The target is a lactococcin 972 family bacteriocin from Lactobacillus.

Target sequence: MAATVYAQGGTWDYGVGNTYVWSYYSHNGRTHSASVKGNYSTSSGWTRPGVTARDSATKAWMGNQSSYNVK

Starting antibody Fv, with heavy (HC) and light (LC) chains each numbered sequentially: VH: EVQLVQSGAEVKKPGSSVKVSCKASGYTFTDYDMNWVRQAPGQGLEWMGEITLKNGDTFYAQKFQGRVTITADKSTSTAYMELSSLRSEDTAVYYCARDKFKRTPPTLFAYWGQGTTVTVSS VL: DIQMTQSPSSLSASVGDRVTITCRISENIYDRLAWYQQKPGKAPKLLIYAASLLVDGVPSRFSGSGSGTDFTLTISSLQPEDFATYYCQHSYTATPTFGQGTKLEIK

The predicted pose of the binder on its target:
């Protein structure tokens, strides 16, 4: 499953494939981040405007999550 | 069958530019990212950059920022890498490589071109 | 900066030997590690991704293990076609980075 949506002034590309759960988020005006929960939870960390925040993890059997945040 | 066929060997003088092509077949060209990786004689592998063919966005390794330009022609299913201001340490084999997965999770180089030798000498 | 070190730099072994190559990373990268094989004059070949997942068509004598900072590639019974250089690669950051390589030579 995959989606690309406009969210909180930015573009959010996220989903889960055969192996990975991912979250990509870009925002041209605000500091932002991308995060996932799969077999483990990780984050891109805070990313400056104009640069895409990218994060992924190996997927869990269930309960995979993708998220983003804007400062 | 996925195939990546690169242009032929080049001999270049310092200060010039080189543009290497990579023609893709056997898959939907715009579904996957294309990457460029080089290898100097007797040395390891060094990622140079990528192009996301879905939207044309590029991302370059910091070392090559300002000297590398990665482009693509969707009508011919061909990616290009141009490296400017060549120096002798740019002598290497240059590879195009396709990601394993359609979405851009961790970069994994599953399919490779045959390599293009670029020799920079005076 | 994330530092990445393969060990050993080179290794001599005989057909039938079990060989182990290691890759150490300065930060926790979870399972975000891949292994490649490269023969002289040829492009690299992806063997293993996500630390332990074997690519279809790669012989089962190859295996990967580890998580966090320490990873290993094991060849359980070395074959003549396995003499090559092996590279680890992480994609923990947006910039894919390769280890320096381990050359596996015939003894």
């Amino acid at each position: 499953m995959a989606a690309t949506v406009y969210a909180q002034g930015g573009t959010w590309d996220y989903g889960v494939g055969n192996t990975y759960v991912w979250s990509y988020y870009s925002h041209n005006g605000r500091t932002h981040s991308a995060s996932v929960k799969g077999n483990y939870s990780t984050s891109s960390g805070w990313t400056r405007p104009g640069v895409t925040a990218r994060d992924s993890a190996t997927k869990a059997w269930m309960g995979n999550q993708s998220s983003y945040n804007v400062k | 069958e996925v195939q990546l066929v690169q242009s032929g060997a080049e001999v270049k003088k310092p200060g010039s530019s080189v543009k290497v092509s990579c023609k893709a077949s056997g898959y939907t060209f715009t579904d996957y990212d294309m990457n460029w990786v080089r290898q100097a004689p007797g040395q390891g592998l060094e990622w140079m950059g990528e192009i996301t063919l879905k939207n044309g966005d590029t991302f370059y390794a910091q070392k090559f920022q300002g000297r590398v330009t990665i482009t693509a022609d969707k009508s011919t299913s061909t990616a290009y890498m141009e490296l400017s201001s060549l120096r002798s340490e740019d002598t290497a084999v240059y590879y195009c490589a396709r990601d394993k997965f359609k979405r851009t999770p961790p970069t994994l180089f599953a399919y490779w071109g045959q390599g293009t030798t670029v020799t920079v000498s005076s | 900066d994330i530092q990445m070190t393969q060990s050993p730099s080179s290794l001599s072994a005989s057909v039938g030997d079990r060989v182990t190559i290691t890759c150490r990373i300065s930060e926790n990268i979870y399972d975000r590690l891949a292994w490649y094989q490269q023969k002289p004059g040829k492009a690299p070949k992806l063997l293993i991704y996500a630390a332990s997942l074997l690519v279809d068509g790669v012989p089962s004598r190859f295996s990967g293990s580890g998580s966090g900072t320490d990873f290993t590639l094991t060849i359980s019974s070395l074959q003549p076609e396995d003499f090559a250089t092996y590279y680890c690669q992480h994609s923990y950051t947006a910039t894919p980075t390769f280890g320096q390589g381990t050359k596996l030579e015939i003894k």

All structures and binding effects here are model predictions, not experimental measurements.

## Variant 1

HC L108 grazes target Y20, and LC Y49 grazes target T19 and Y20. What does HC L108F with LC Y49I do to the starting design, our first parent?

Prediction: The variant binds more weakly, with no reliable pose. These side chains may fit poorly around target Y20, but their effects cannot be separated.

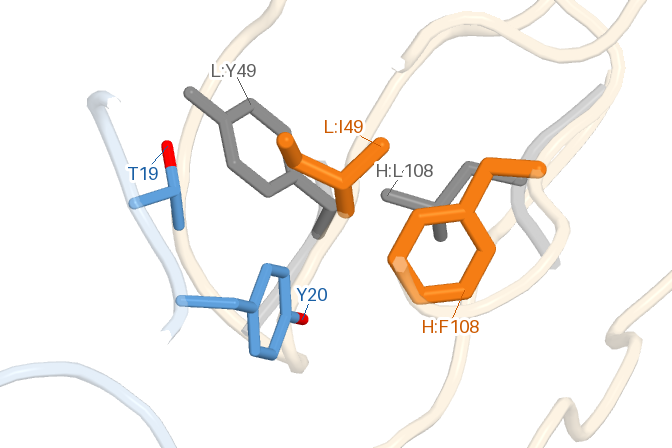
HC L108F and LC Y49I near target T19 and Y20, with old side chains gray, new ones orange and target residues blue. Each close-up shows one of several predicted models, with close polar atoms joined by dashes; the text follows the consensus of the predictions, so the two can differ.

## Variant 2

HC P106 rests on target Y20. LC D31 hydrogen-bonds to target Y40 and T58, while LC R32 forms a salt bridge with target D55 and hydrogen bonds with T42 and the S56 backbone. How does HC P106N with LC D31Q/R32Y fare?

Prediction: The complex is strongly destabilized, and its pose is uncertain. Disrupting the light chain's polar network is a plausible cause, since tyrosine cannot supply arginine's charge.

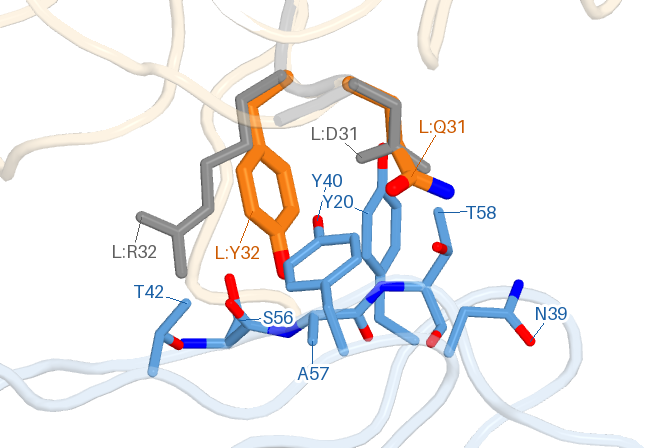
LC D31Q/R32Y laid onto the parent's pose near target Y40, T42 and T58.

## Variant 3

HC K54 brushes target T4, HC R103 lies against target A2 and W22 and pairs with D13, and LC R32 pairs with target D55. What follows from HC K54N/R103T with LC R32Y?

Prediction: Binding is much weaker, and no dependable pose emerges. Removing three positive charges, two of them from salt bridges, may be too costly.

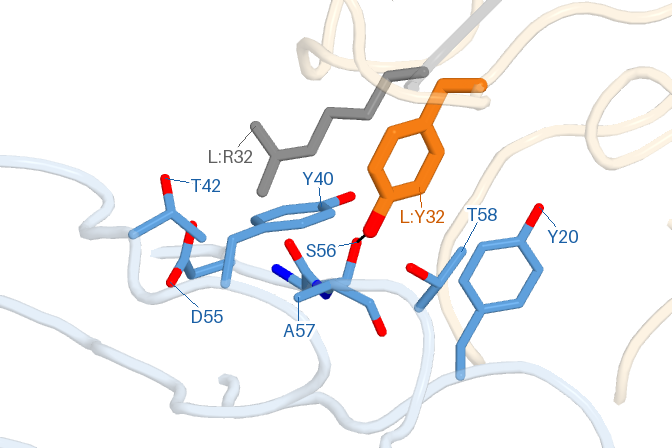
LC R32Y near target T42, D55 and S56.

## Variant 4

HC P105 sits against target Y20 and S56, HC L108 grazes target Y20, and LC D31 bonds to target Y40 and T58. What about HC P105L/L108T with LC D31V?

Prediction: The edits greatly destabilize the complex, leaving its geometry unclear. Valine cannot make aspartate's side-chain hydrogen bonds, though the HC edits may also contribute.

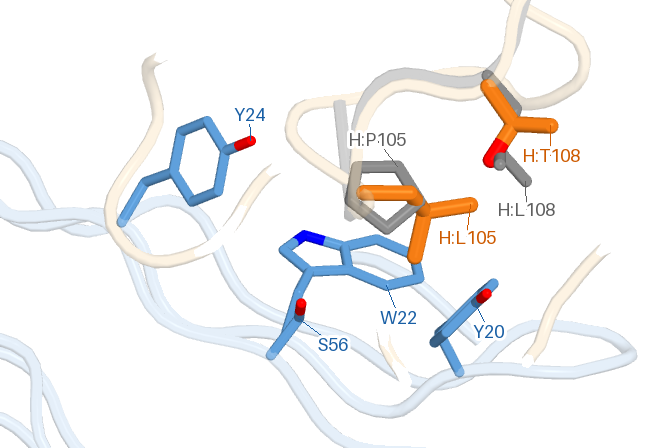
HC P105L/L108T laid onto the parent's pose near target Y20 and S56.

## Variant 5

HC P106, in CDR-H3, leans on the ring of target Y20. What does HC P106L do alone?

Prediction: It weakens binding, and the pose is unresolved. Leucine is also nonpolar, so proline's compact ring or its restraint of the loop is probably what counts.

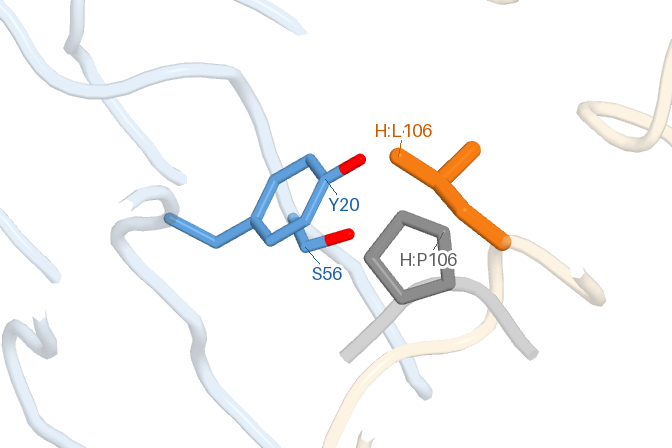
HC P106L near target Y20 and S56.

## Variant 6

HC T104 makes a backbone hydrogen bond to target Y24, HC P106 contacts target Y20, and LC A50 skims target Y20 and T58. How does HC T104A/P106L with LC A50V compare?

Prediction: This variant also binds more weakly and cannot be placed reliably. HC P106L could account for that alone. The parent is still the starting design.

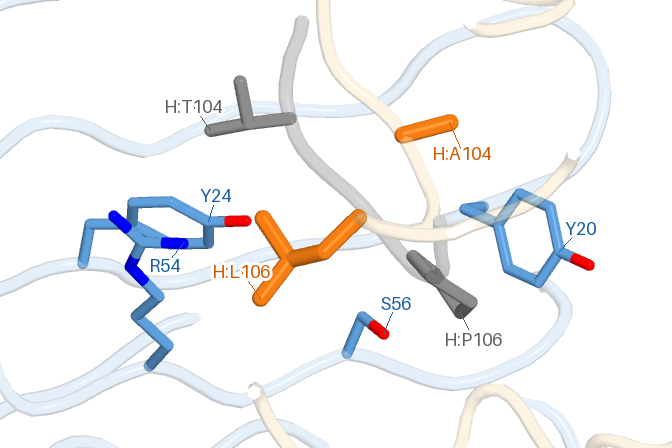
HC T104A/P106L laid onto the parent's pose near target Y20 and Y24.

## Variant 7

HC N55 and LC A94 have no lasting target contacts, while HC P105 lies against target Y20 and S56. What comes of HC N55Y/P105M with LC A94N?

Prediction: The variant binds far more tightly and becomes the parent. HC Y55 hydrogen-bonds to target D13 and packs against Y24. HC M105 lies along target R54 and D55, with a backbone bond to S56, while LC N94 finds no steady partner.

Elsewhere, HC D33 gains a salt bridge with target R54, HC D57 bonds to the target T52 backbone, and HC R103 leaves target A2. The longer side chains seem to extend the heavy chain's grip, though no single edit can take the credit.

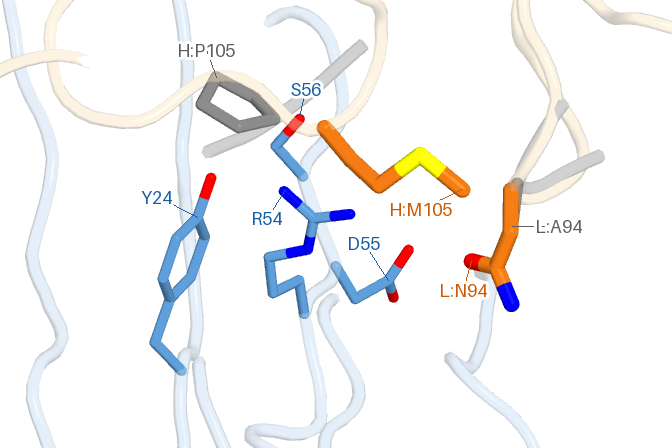
HC P105M and LC A94N near target R54, D55 and S56, with the old binder laid onto the new pose.

## Variant 8

HC E50 forms a salt bridge with target R54. HC T104 touches target Y20 and bonds through its backbone to Y24. What is the effect of HC E50Q/T104W?

Prediction: Binding is about the same. HC Q50 hydrogen-bonds to target R54, and HC W104 keeps the backbone bond while covering target T19, Y20 and T58. Extra packing may offset the lost charge, or neither may matter much.

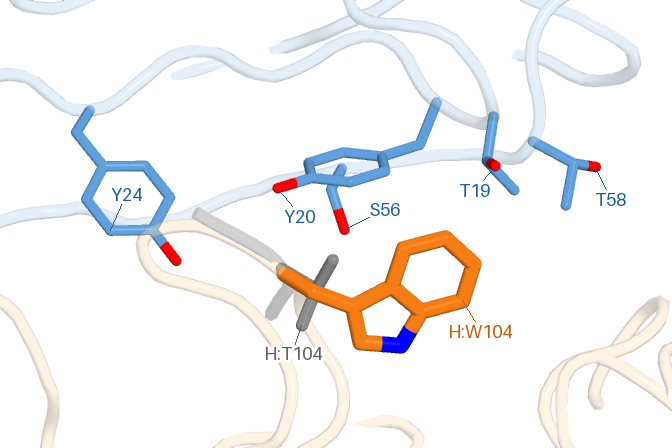
HC T104W near target T19, Y20, Y24 and T58.

## Variant 9

HC D33 makes the other salt bridge to target R54. What happens with HC D33Q?

Prediction: Stability hardly changes, although the glutamine only brushes target Y24 and R54. HC E50 may be enough to balance the arginine's charge.

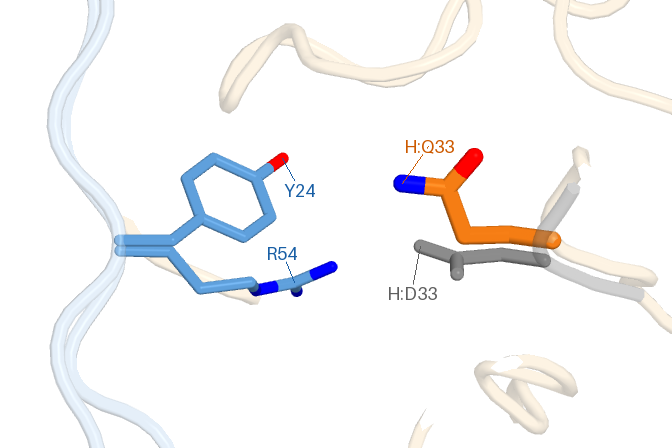
HC D33Q near target Y24 and R54.

## Variant 10

HC T104 meets target Y20 and holds Y24 through its backbone. How does HC T104R fare?

Prediction: It binds about as tightly as the parent. The backbone bond survives, while the new positive charge sits near target R54 at no apparent net cost. This position seems to tolerate varied side chains.

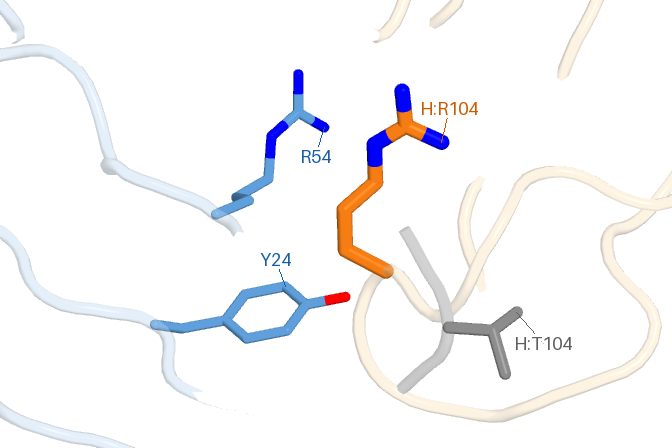
HC T104R near target Y24 and R54, with the old binder laid onto the new pose.

## Variant 11

HC D57 hydrogen-bonds to the side chain and backbone of target T52. HC T104 contacts target Y20 and Y24, and LC A50 skims target Y20 and T58. What does HC D57P/T104R with LC A50G bring?

Prediction: The complex is greatly destabilized. HC P57 loses both bonds, LC G50 grazes only target Y20, and HC R104 packs against target Y24 as HC Y55 comes off it. Since HC T104R alone is neutral, the proline is a likely cause, though the glycine may share the blame.

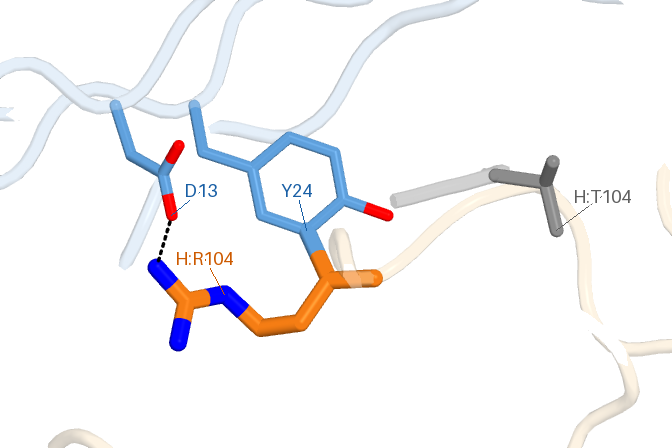
HC T104R near target D13 and Y24, with the old binder laid onto the new pose.

## Variant 12

LC L53, in CDR-L2, lightly touches target T19. What does LC L53W do?

Prediction: Binding weakens. The tryptophan makes no lasting target contact, and so small a change in contacts does not explain the result.

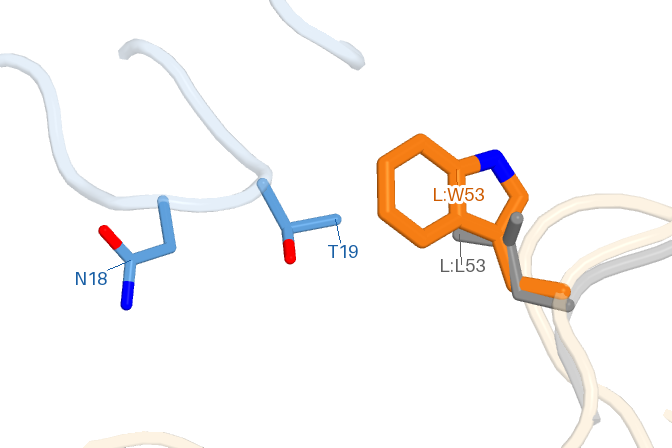
LC L53W near target N18 and T19.

## Variant 13

HC R103 pairs with target D13 and lies against W22, while HC T104 contacts target Y20 and Y24. How does HC R103M/T104G compare?

Prediction: The pair stabilizes the complex and is carried forward into a new parent. HC M103 packs against target D13 and Y24 and makes a backbone bond to Y24. HC G104 only grazes target Y24 and R54, and HC M105 gains packing on target Y24.

Glycine's flexibility may let both methionines settle against that ring, although the two edits are not separated. HC K54 pairs with target D13 in this design, perhaps making the arginine dispensable.

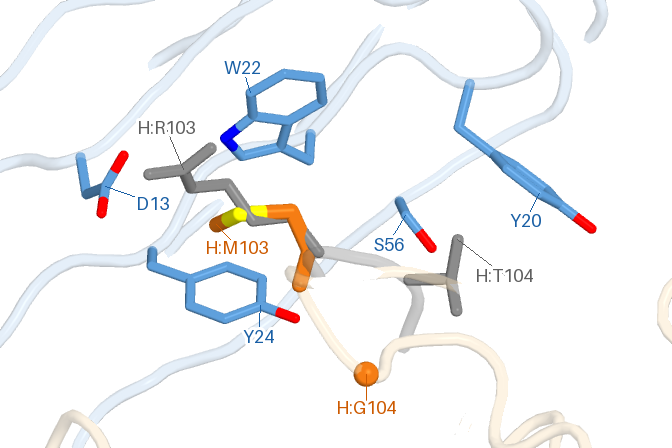
HC R103M/T104G near target D13, W22 and Y24.

## Variant 14

LC Y30 rests against target Y40 and T42. What follows from LC Y30M?

Prediction: The variant binds more weakly. Methionine keeps contact with target Y40 but loses T42, suggesting that a broad ring spans this patch better than a slender chain.

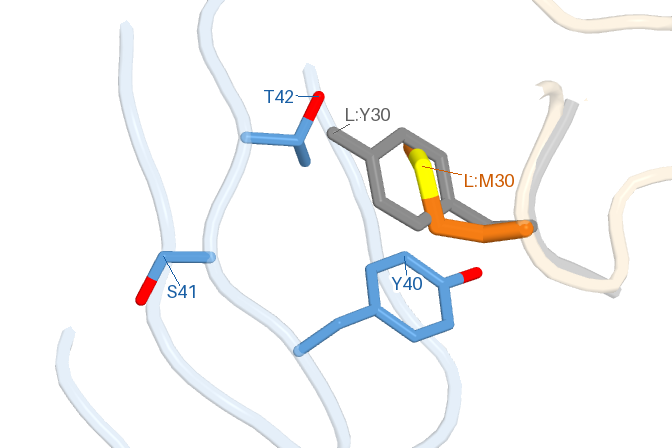
LC Y30M near target Y40 and T42.

## Variant 15

HC Y55 now hydrogen-bonds to target D13 and touches T52. HC M105 lies against target Y24, D55 and S56, with a backbone bond to Y24. What about HC Y55R/M105S?

Prediction: Binding is essentially unchanged. HC R55 bonds to target S26, HC S105 touches target Y20, and LC N94 bonds to the target R54 backbone. Gone are the HC K54 salt bridge, the bond from HC D57 to the target T52 backbone, and the HC M103 backbone bond. The gains and losses may roughly cancel.

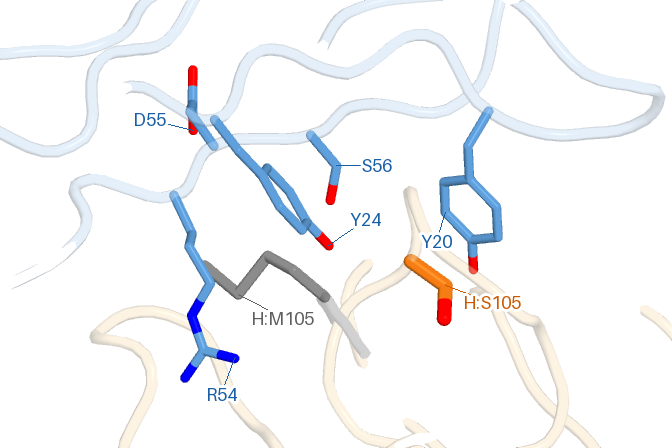
HC M105S near target Y20, Y24 and S56.

## Variant 16

The parent's HC Y55 contacts target D13 and T52. What does HC Y55D do?

Prediction: It destabilizes the complex. The aspartate bonds to target T52 instead of D13, and LC Y49 gains packing on target Y20. HC D57 loses its bond to the target T52 backbone, while HC F59 and M105 come off target R54 and Y24, respectively. Unlike tyrosine or arginine, a short acid may be repelled by target D13.

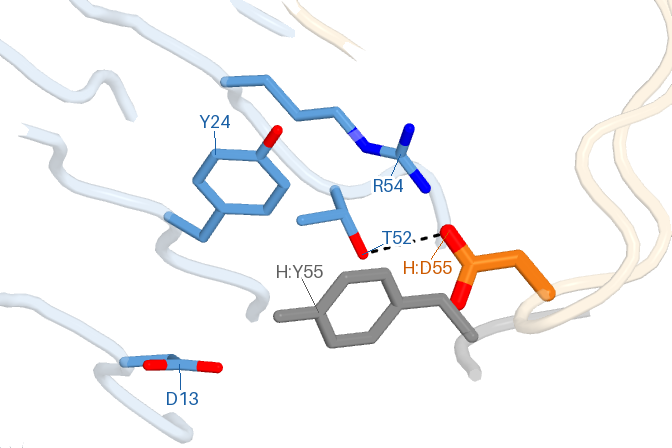
HC Y55D near target D13, Y24 and T52.

## Variant 17

HC T107, in CDR-H3, has no steady contact with the target. What is the effect of HC T107H?

Prediction: The variant binds more tightly and becomes the parent. Histidine only brushes target R54, so it probably acts by reshaping the loop. HC G104 gains a backbone bond to target S56, and HC M105 and L108 settle against target Y20. In exchange, HC M103 and M105 lose their backbone bonds to target Y24, and HC M105 stops packing there.

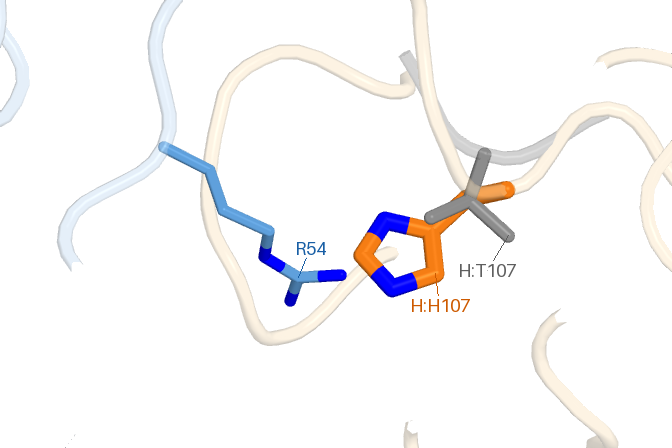
HC T107H near target R54.

## Variant 18

HC E50 pairs with target R54, HC L108 rests on target Y20, and LC Y30 covers target Y40 and T42. How does HC E50D/L108F with LC Y30V fare?

Prediction: Binding is far weaker, with no trustworthy pose. Losing the LC Y30 ring is a plausible cause, as in variant 14, but the shorter acid and bulkier phenylalanine may contribute.

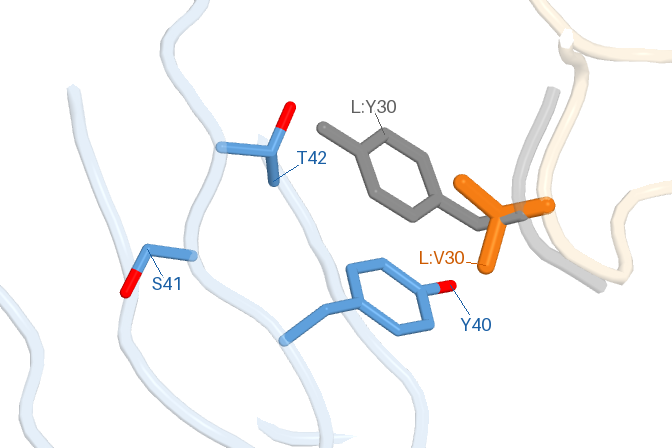
LC Y30V near target Y40 and T42.

## What this target wants

The best design is variant 17, carrying HC N55Y/R103M/T104G/P105M/T107H and LC A94N. It is predicted to bind far more tightly than the start, with a confidently modelled interface.

Final sequence: VH: EVQLVQSGAEVKKPGSSVKVSCKASGYTFTDYDMNWVRQAPGQGLEWMGEITLKYGDTFYAQKFQGRVTITADKSTSTAYMELSSLRSEDTAVYYCARDKFKMGMPHLFAYWGQGTTVTVSS VL: DIQMTQSPSSLSASVGDRVTITCRISENIYDRLAWYQQKPGKAPKLLIYAASLLVDGVPSRFSGSGSGTDFTLTISSLQPEDFATYYCQHSYTNTPTFGQGTKLEIK

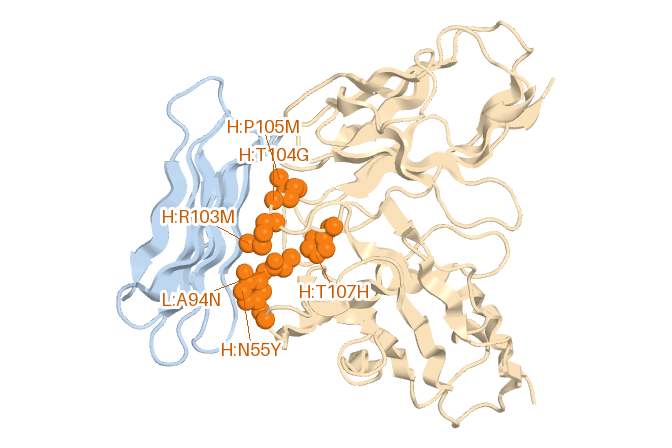
The final complex, with the target pale blue, the binder pale orange and side chains that differ from the start as orange spheres.

The predictions favor nonpolar packing on the target's strand aromatics: HC F101, M105 and L108 and LC Y49 against Y20, and HC M103 against W22 and Y24. They also favor a CDR-H3 with P106, H107 and a G104 whose backbone bonds to target Y24 and S56.

Polar partners surround this core. Target D13 takes a positive charge from HC K54 and a hydrogen bond from HC Y55, and target T52 takes hydrogen bonds from HC D57. Target R54 pairs with HC D33 and E50, though either acid appears replaceable by glutamine. In CDR-L1, the predictions favor the LC Y30 ring over target Y40 and T42, LC D31 bonding to target Y40 and T58, and LC R32 facing target D55.

The predictions disfavor an acid at HC 55, leucine at HC 106, methionine at LC 30 and tryptophan at LC 53. On less direct evidence from combined edits, they also argue against replacing HC D57, LC D31 or LC R32, or placing phenylalanine at HC 108.